The target is a bacterial SHSP domain-containing protein.

Target sequence: MRYRRVSYRFAEVASRSEVRLFGDPWAPPRVVIARPQWRPPADLSETPDAFVVKVELPGVPEDDIDITLYHDALVVEGVRRCECPADARYHAAEIRYGPYRLEVSLPSEIDCQAVAAQYQGGFLSVTLPKVERSRP

Starting nanobody, numbered sequentially along the chain: EVQLAESGGGLVEPGGSLRLSCAASGRRFSVYTMGWGRQAPGKQRELVATIEPDGYTNYVDSVKGRFTISRDNAKNTVYLQMNSLKPEDTAVYYCNARQIPINGKNPESWGQGTQVTVSS

In silico complex, binder last:
């Protein structure tokens, strides 16, 4: 498959705009401009002791990755910049650049003080240990 | 990097109140767990209160019920309301910011401190 995907970057905006074409007939069409951000692919997994969010996020400086923990969600966000030559002619352009945001719903039983992340090989792994029942 | 500036310290009588403020600049404030530490003469610095991005607070026993930490994410500011102050609360108070560590980096930043003195 050669060319899914110059349109994929714009299709994410445009697929939200599909709501404006044939959504609620009593409401005006909505332009889905509220998503200037792309969403990196991610897995949420669980071991006996922790939840792990693994994010495919190559090409971002480690210091530019913002990780925010809310009581019921993890948010990963930042900007992926292109080092794109100004004189390049693209025959395919599928890599997403610009602002990104990932929000993952979490159970309320996370030990928030023990959360840590590893960023290696273009993957961000956020480990969210479960709440311990016993006290020290 | 986040930059922290404390204000509101001073001299107060026992039983009195002070409100400390900490302005944060630089990186996005909402990713930080904010806190206040203090260092009394001859003692090690201790965190006394923390507030997470969603408003969850934690206090050491010696200040519970007397100190209240709060944050205003719109103003990038964290506060410490200190009531019923005692002479043993005399210390330099430091603003603290902590984010989720990536690759074991030091997650903490500290301000330069503001002096609180409780004496008659």
């Amino acid at each position: 498959m050669r060319y899914r995907r110059v349109s994929y970057r714009f299709a994410e905006v445009a697929s939200r705009s599909e709501v404006r074409l044939f959504g609620d007939p009593w409401a005006p069409p909505r332009v889905v401009i509220a998503r200037p951000q792309w969403r990196p692919p991610a897995d949420l997994s669980e071991t006996p002791d922790a939840f792990v969010v693994k994010v495919e996020l190559p090409g971002v400086p480690e210091d530019d990755i913002d990780i925010t923990l809310y009581h019921d969600a993890l948010v990963v966000e930042g900007v992926r910049r292109c080092e794109c030559p100004a004189d390049a002619r693209y025959h395919a352009a599928e890599i997403r650049y610009g602002p990104y945001r990932l929000e993952v719903s979490l159970p309320s039983e996370i030990d928030c003080q023990a959360v840590a992340a590893q960023y290696q090989g273009g993957f961000l792994s956020v480990t969210l240990p479960k709440v311990e029942r016993s006290r020290p | 990097e986040v930059q922290l500036a404390e204000s509101g310290g001073g001299l107060v009588e026992p039983g009195g109140s002070l409100r400390l403020s900490c302005a944060a600049s630089g990186r996005r404030f909402s990713v930080y767990t904010m806190g206040w530490g203090r260092q009394a003469p001859g003692k090690q610095r201790e965190l006394v209160a923390t507030i997470e991005p969603d408003g969850y607070t934690n206090y050491v026993d010696s200040v519970k019920g007397r100190f209240t930490i709060s944050r205003d994410n719109a103003k990038n500011t964290v506060y410490l309301q200190m009531n019923s102050l005692k002479p043993e609360d005399t210390a330099v108070y430091y603003c603290n910011a902590r984010q989720i560590p990536i690759n074991g980096k030091n997650p903490e930043s500290w301000g330069q401190g503001t002096q609180v003195t409780v004496s008659s």

All structures and effects described here come from comparing computed models, and none is measured.

The first step is I102->M + N103->L in the binder's CDR3. I102 rests against the target's E62, I65 and I67, while N103 hydrogen-bonds to E62 and the backbones of A117 and Y119. Predicted affinity worsens sharply, and no reliable pose emerges. Leucine cannot make asparagine's side-chain hydrogen bonds, a plausible cause, though methionine may contribute.

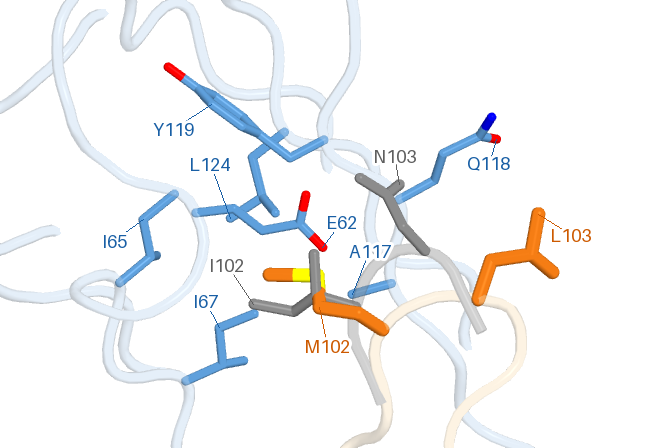
I102->M + N103->L near target E62, I67 and Y119, with old side chains gray, new ones orange and target residues blue. Here and below, any dashes link polar atoms that lie close in one sampled model; the discussion ignores those that don't recur across predictions.

Next, consider P53->L + I100->K. P53, in CDR2, touches the target's T68, and I100, in CDR3, sits on its I67, V115 and A116. The pair badly hurts predicted binding, leaving the placement uncertain. A charge probably suits that hydrophobic patch poorly, and leucine may crowd position 53.

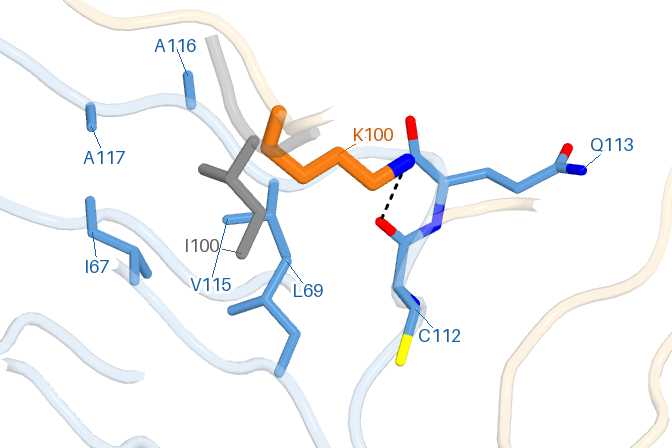
I100->K beside target I67, V115 and A116.

Against the same baseline, V31->L + N103->M changes a CDR1 valine lying on the target's D66 and the asparagine bonded to its E62. Expected affinity falls far, without a dependable pose. Losing the amide is again suspect, but the larger residue at 31 could also matter.

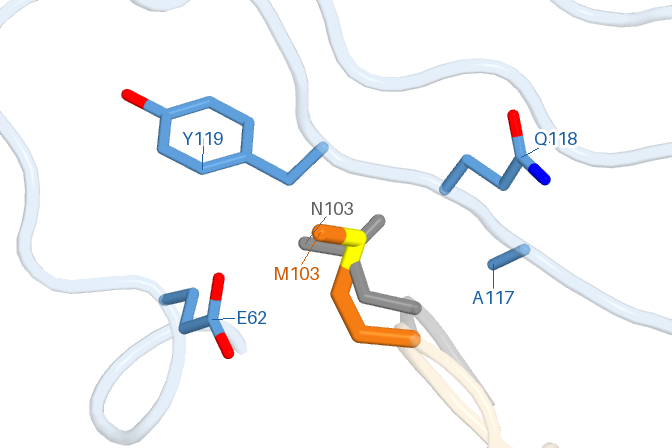
N103->M beside target E62, A117 and Y119.

Then comes P101->L + K105->P in CDR3. P101 leans on the target's A116 and pairs backbones with A117, while K105 forms salt bridges with its E62 and D63. Predicted affinity worsens. The binder settles differently, with L101 grazing the target's Y3, R4, R5 and A117, and P105 making no lasting contact. Moving a proline probably reshapes the loop.

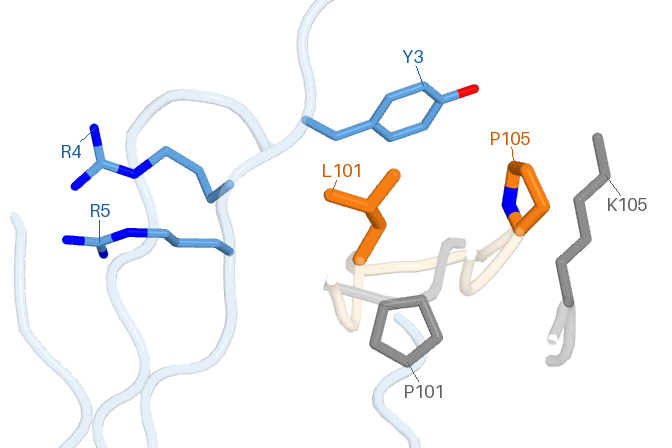
P101->L + K105->P with the two binders superposed, near target Y3, R4 and R5.

Now take I100->L + N103->L, replacing the isoleucine on the target's I67, V115 and A116 and the asparagine at its E62. This greatly hurts modelled binding, and the pose is unresolved. Position 100 stays hydrophobic, so the lost amide is the obvious suspect, but shape could count too.

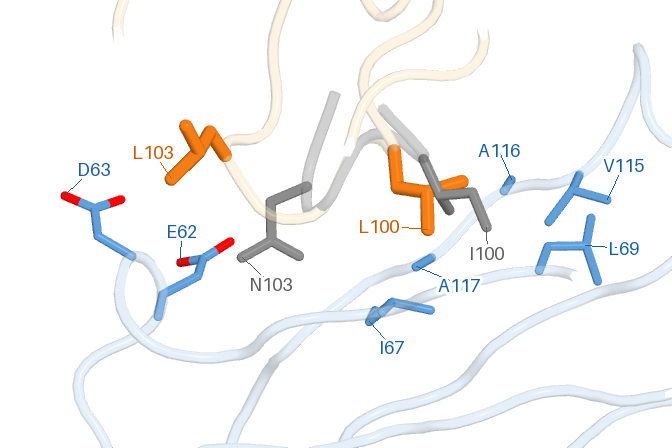
I100->L + N103->L near target E62, I67 and V115.

Still from the starting design, I102->H + N103->I alters the neighbors that together cover the target's E62, I65, I67 and Y119. Expected affinity drops steeply, with no trustworthy pose. The pair puts a polar ring on hydrophobic residues and a hydrocarbon beside a carboxylate, and either could be costly.

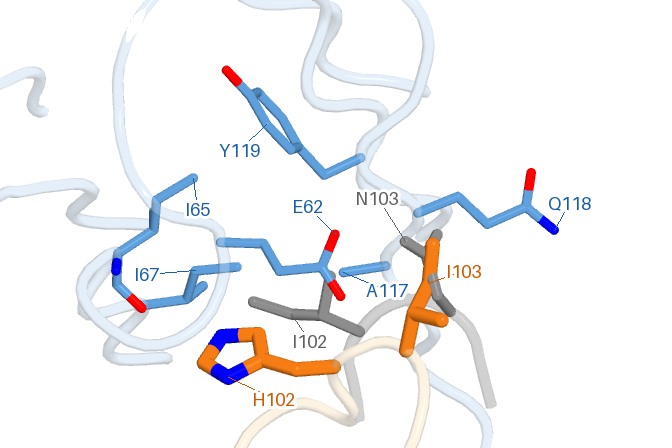
I102->H + N103->I near target E62, I65, I67 and Y119.

The next step is E52->Y + K105->D. E52, in CDR2, only brushes the target's C112 and Q113, whereas K105 pairs with its E62 and D63. Predicted affinity improves, and this becomes the best design so far. Y52 lies against the target's Y70, H71 and C112, and the binder's R98 gains contact with Q113. D105 now faces the like charge of E62, so I suspect the ring's added packing outweighs the lost salt bridges.

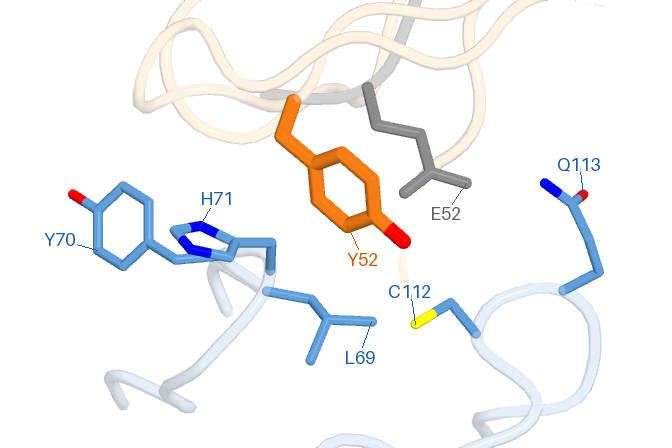
E52->Y among target Y70, H71 and C112.

With both substitutions carried forward, consider S30->D + P53->K. S30, in CDR1, skims the target's T68, and P53 contacts its T68 and Y70. Modelled binding suffers heavily. D30 finds no steady partner, and although K53 forms a salt bridge with the target's E77, the pose shifts and the binder's Y52 and D54 lose contacts with H71. The long lysine may push CDR2 out of place.

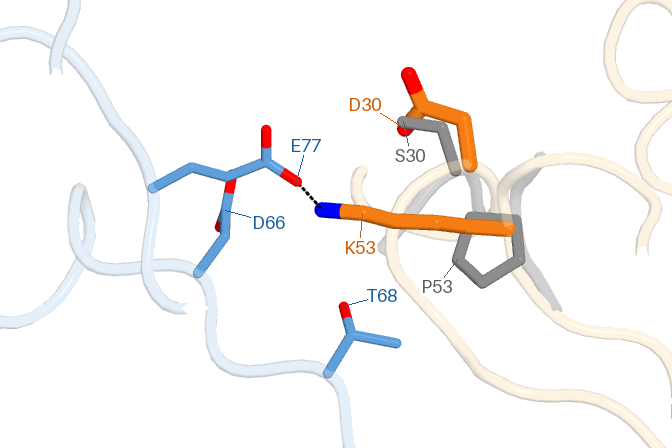
S30->D + P53->K with the two binders superposed, near target D66, T68 and E77.

Relative to the best design so far, P53->A + D105->A trims the proline on the target's T68 and Y70 and removes the acid near its E62. Expected affinity rises, and both substitutions are kept. A53 still touches Y70, and A105 makes no persistent contact. The binder's Y52 gains the target's L69 and D54 bonds to the H71 backbone, while R98 loses a hydrogen bond to Q113 and I100 leaves L69. Relieved repulsion, a better-seated CDR2 or both could explain the gain.

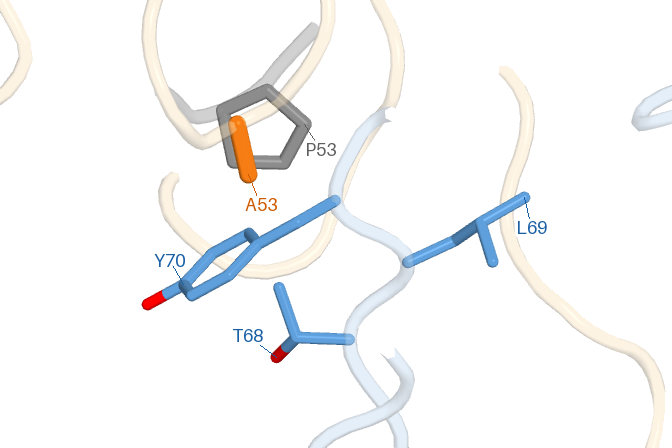
P53->A beside target T68, L69 and Y70.

From that design comes Y56->I + I102->L. Y56, in CDR2, rests on the target's H71, and I102 on its E62, I65 and I67. Predicted affinity worsens greatly. I56 still meets H71, but L102 trades I65 and I67 for A117, Q118 and Y119. Isoleucine's branching may be what fits here, though losing the ring at 56 could also cost.

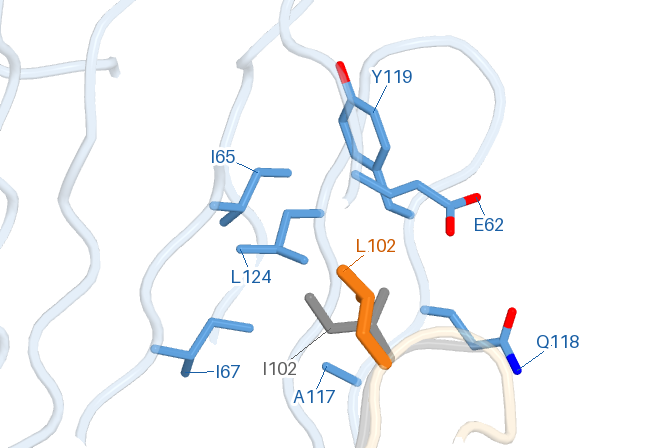
I102->L among target I65, I67, A117 and Y119.

Let's turn to R28->Y + P101->V. R28, in CDR1, forms a salt bridge with the target's D66 and bonds to the backbones of D63 and I65, while P101 holds its A116 and A117. Modelled binding is much weaker. Y28 hardly reaches D66, V101 loses the backbone bond to A117, and the binder's V31 and I100 slip off D66 and A116, respectively. Both loops seem to lose an anchor.

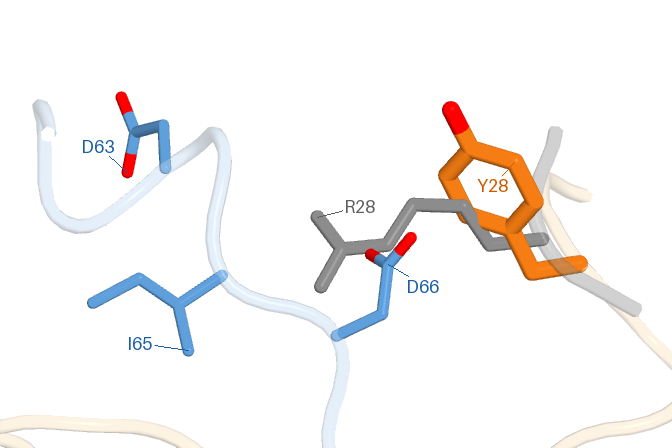
R28->Y beside target D63, I65 and D66.

On the same baseline, D54->E + G104->N changes a CDR2 aspartate that touches the target's Y70 and hydrogen-bonds to H71, and a CDR3 glycine barely reaching its Q118. Expected affinity plunges, and no convincing pose remains. Glutamate may overshoot H71, or the loop may need glycine's flexibility, but there are no contacts to judge by.

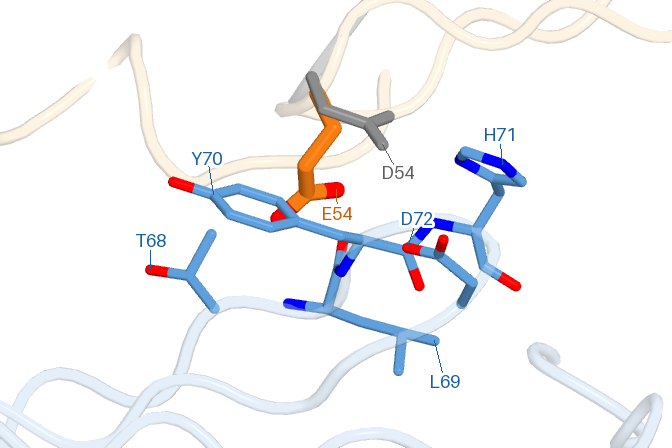
D54->E superposed on the earlier design, near target Y70, H71 and D72.

Next is Y52->S + I102->V. Y52 spreads across the target's L69, Y70, H71 and C112, and I102 covers its E62, I65 and I67. Predicted affinity worsens. S52 merely brushes L69, and V102 makes only glancing contacts. Both smaller side chains probably leave useful surface uncovered.

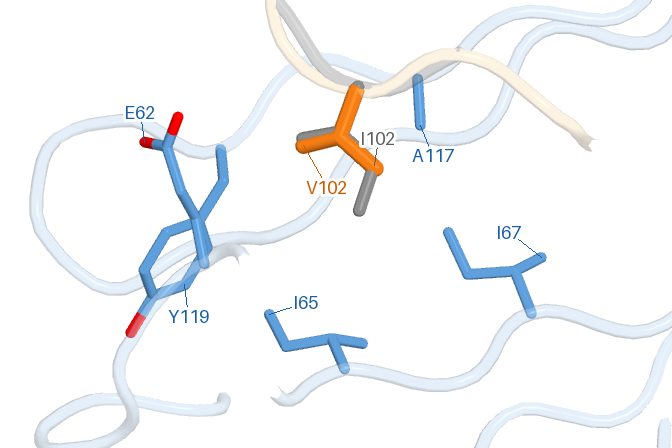
I102->V near target E62, I65 and I67.

Now consider R28->K + R98->P. R28 grips the target's D66 and nearby backbone, while R98, in CDR3, lies along its Q113 and bonds to that residue's backbone. The pair severely hurts modelled binding. K28 keeps the salt bridge and P98 the packing, but their backbone-directed hydrogen bonds vanish, and the binder's V31 leaves D66. New contacts with the target's E109, C112 and Q113 do not compensate, suggesting that arginine's hydrogen bonding matters beyond its charge.

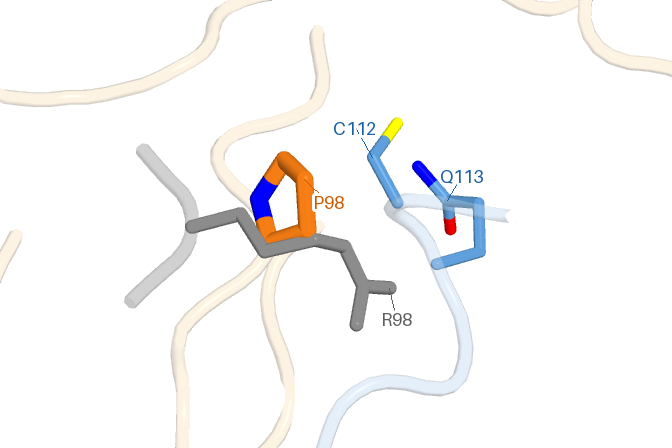
R98->P beside target C112 and Q113.

Compared with the best design so far, Y52->N + P101->I replaces the ring on the target's L69, Y70, H71 and C112 and the proline on its A116. Expected affinity is far lower, and the binder cannot be placed reliably. Less packing in CDR2 and a looser CDR3 are both plausible causes.

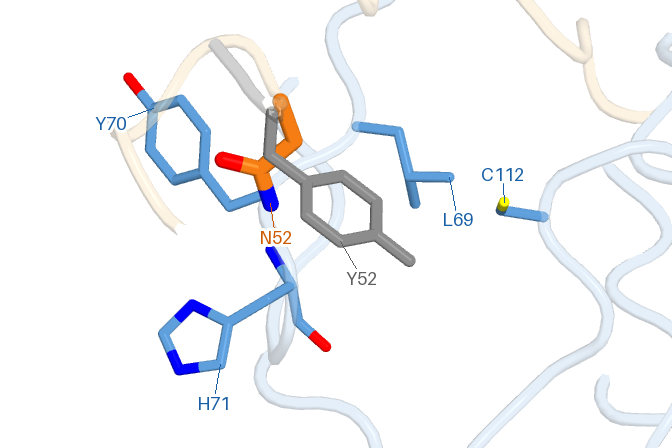
Y52->N superposed on the earlier design, near target L69, Y70, H71 and C112.

Then comes R28->H + I100->L, changing the arginine at the target's D63, I65 and D66 and the isoleucine on its I67, V115 and A116. Predicted affinity worsens sharply. L100 keeps those contacts and adds A117 and V126, but H28 scarcely touches D66, and the binder's V31 loses it too. The missing arginine is the likelier cause, although leucine is never tested alone.

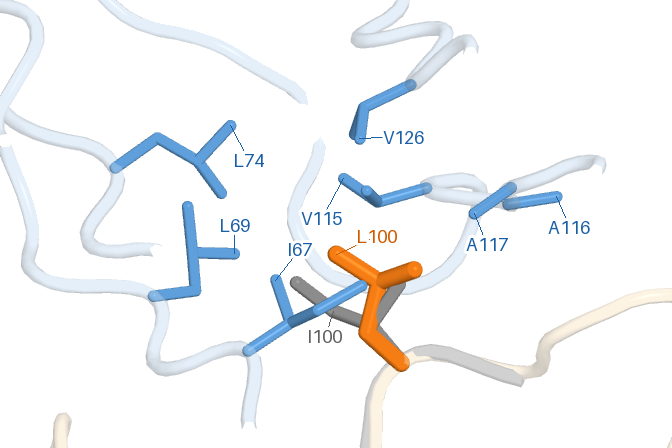
I100->L among target I67, V115, A116 and V126.

The overall best design carries E52->Y + P53->A + K105->A. It is predicted to bind far better than the start, with a confidently modelled interface.

Final sequence: EVQLAESGGGLVEPGGSLRLSCAASGRRFSVYTMGWGRQAPGKQRELVATIYADGYTNYVDSVKGRFTISRDNAKNTVYLQMNSLKPEDTAVYYCNARQIPINGANPESWGQGTQVTVSS

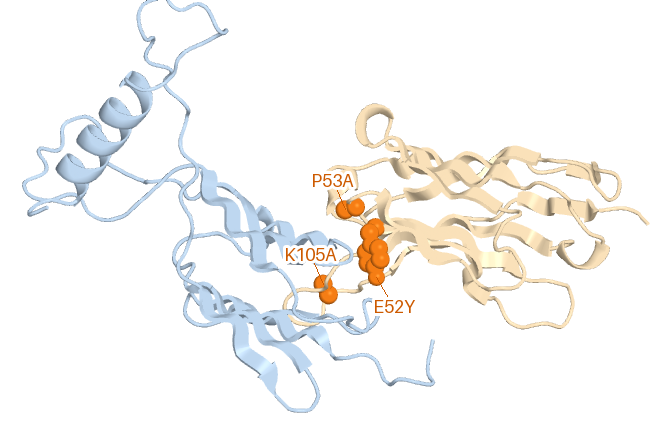
The whole final complex, with the target pale blue, the binder pale orange and side chains that differ from the start as orange spheres.

Since every step pairs substitutions, preferences at single positions remain inferences. In CDR3, the predictions favor isoleucines at 100 and 102 over the target's hydrophobic I65, I67, V115 and A116, proline at 101 for backbone pairing with A117, and asparagine at 103 to bond with E62 and the Y119 backbone. They favor arginines at binder positions 28 and 98, facing the target's D66 and Q113. In CDR2, they favor a tyrosine at 52 across the target's L69, Y70, H71 and C112, a small residue at 53, and D54 and Y56 retained against H71.

Alanine serves at binder position 105, so the original salt bridges there appear dispensable. The predictions argue against hydrophobic replacements at 103, a charge at 100, bulk at 53 and shrinking 52, and even conservative swaps at 28, 100 or 102 turn up only in designs expected to bind less well.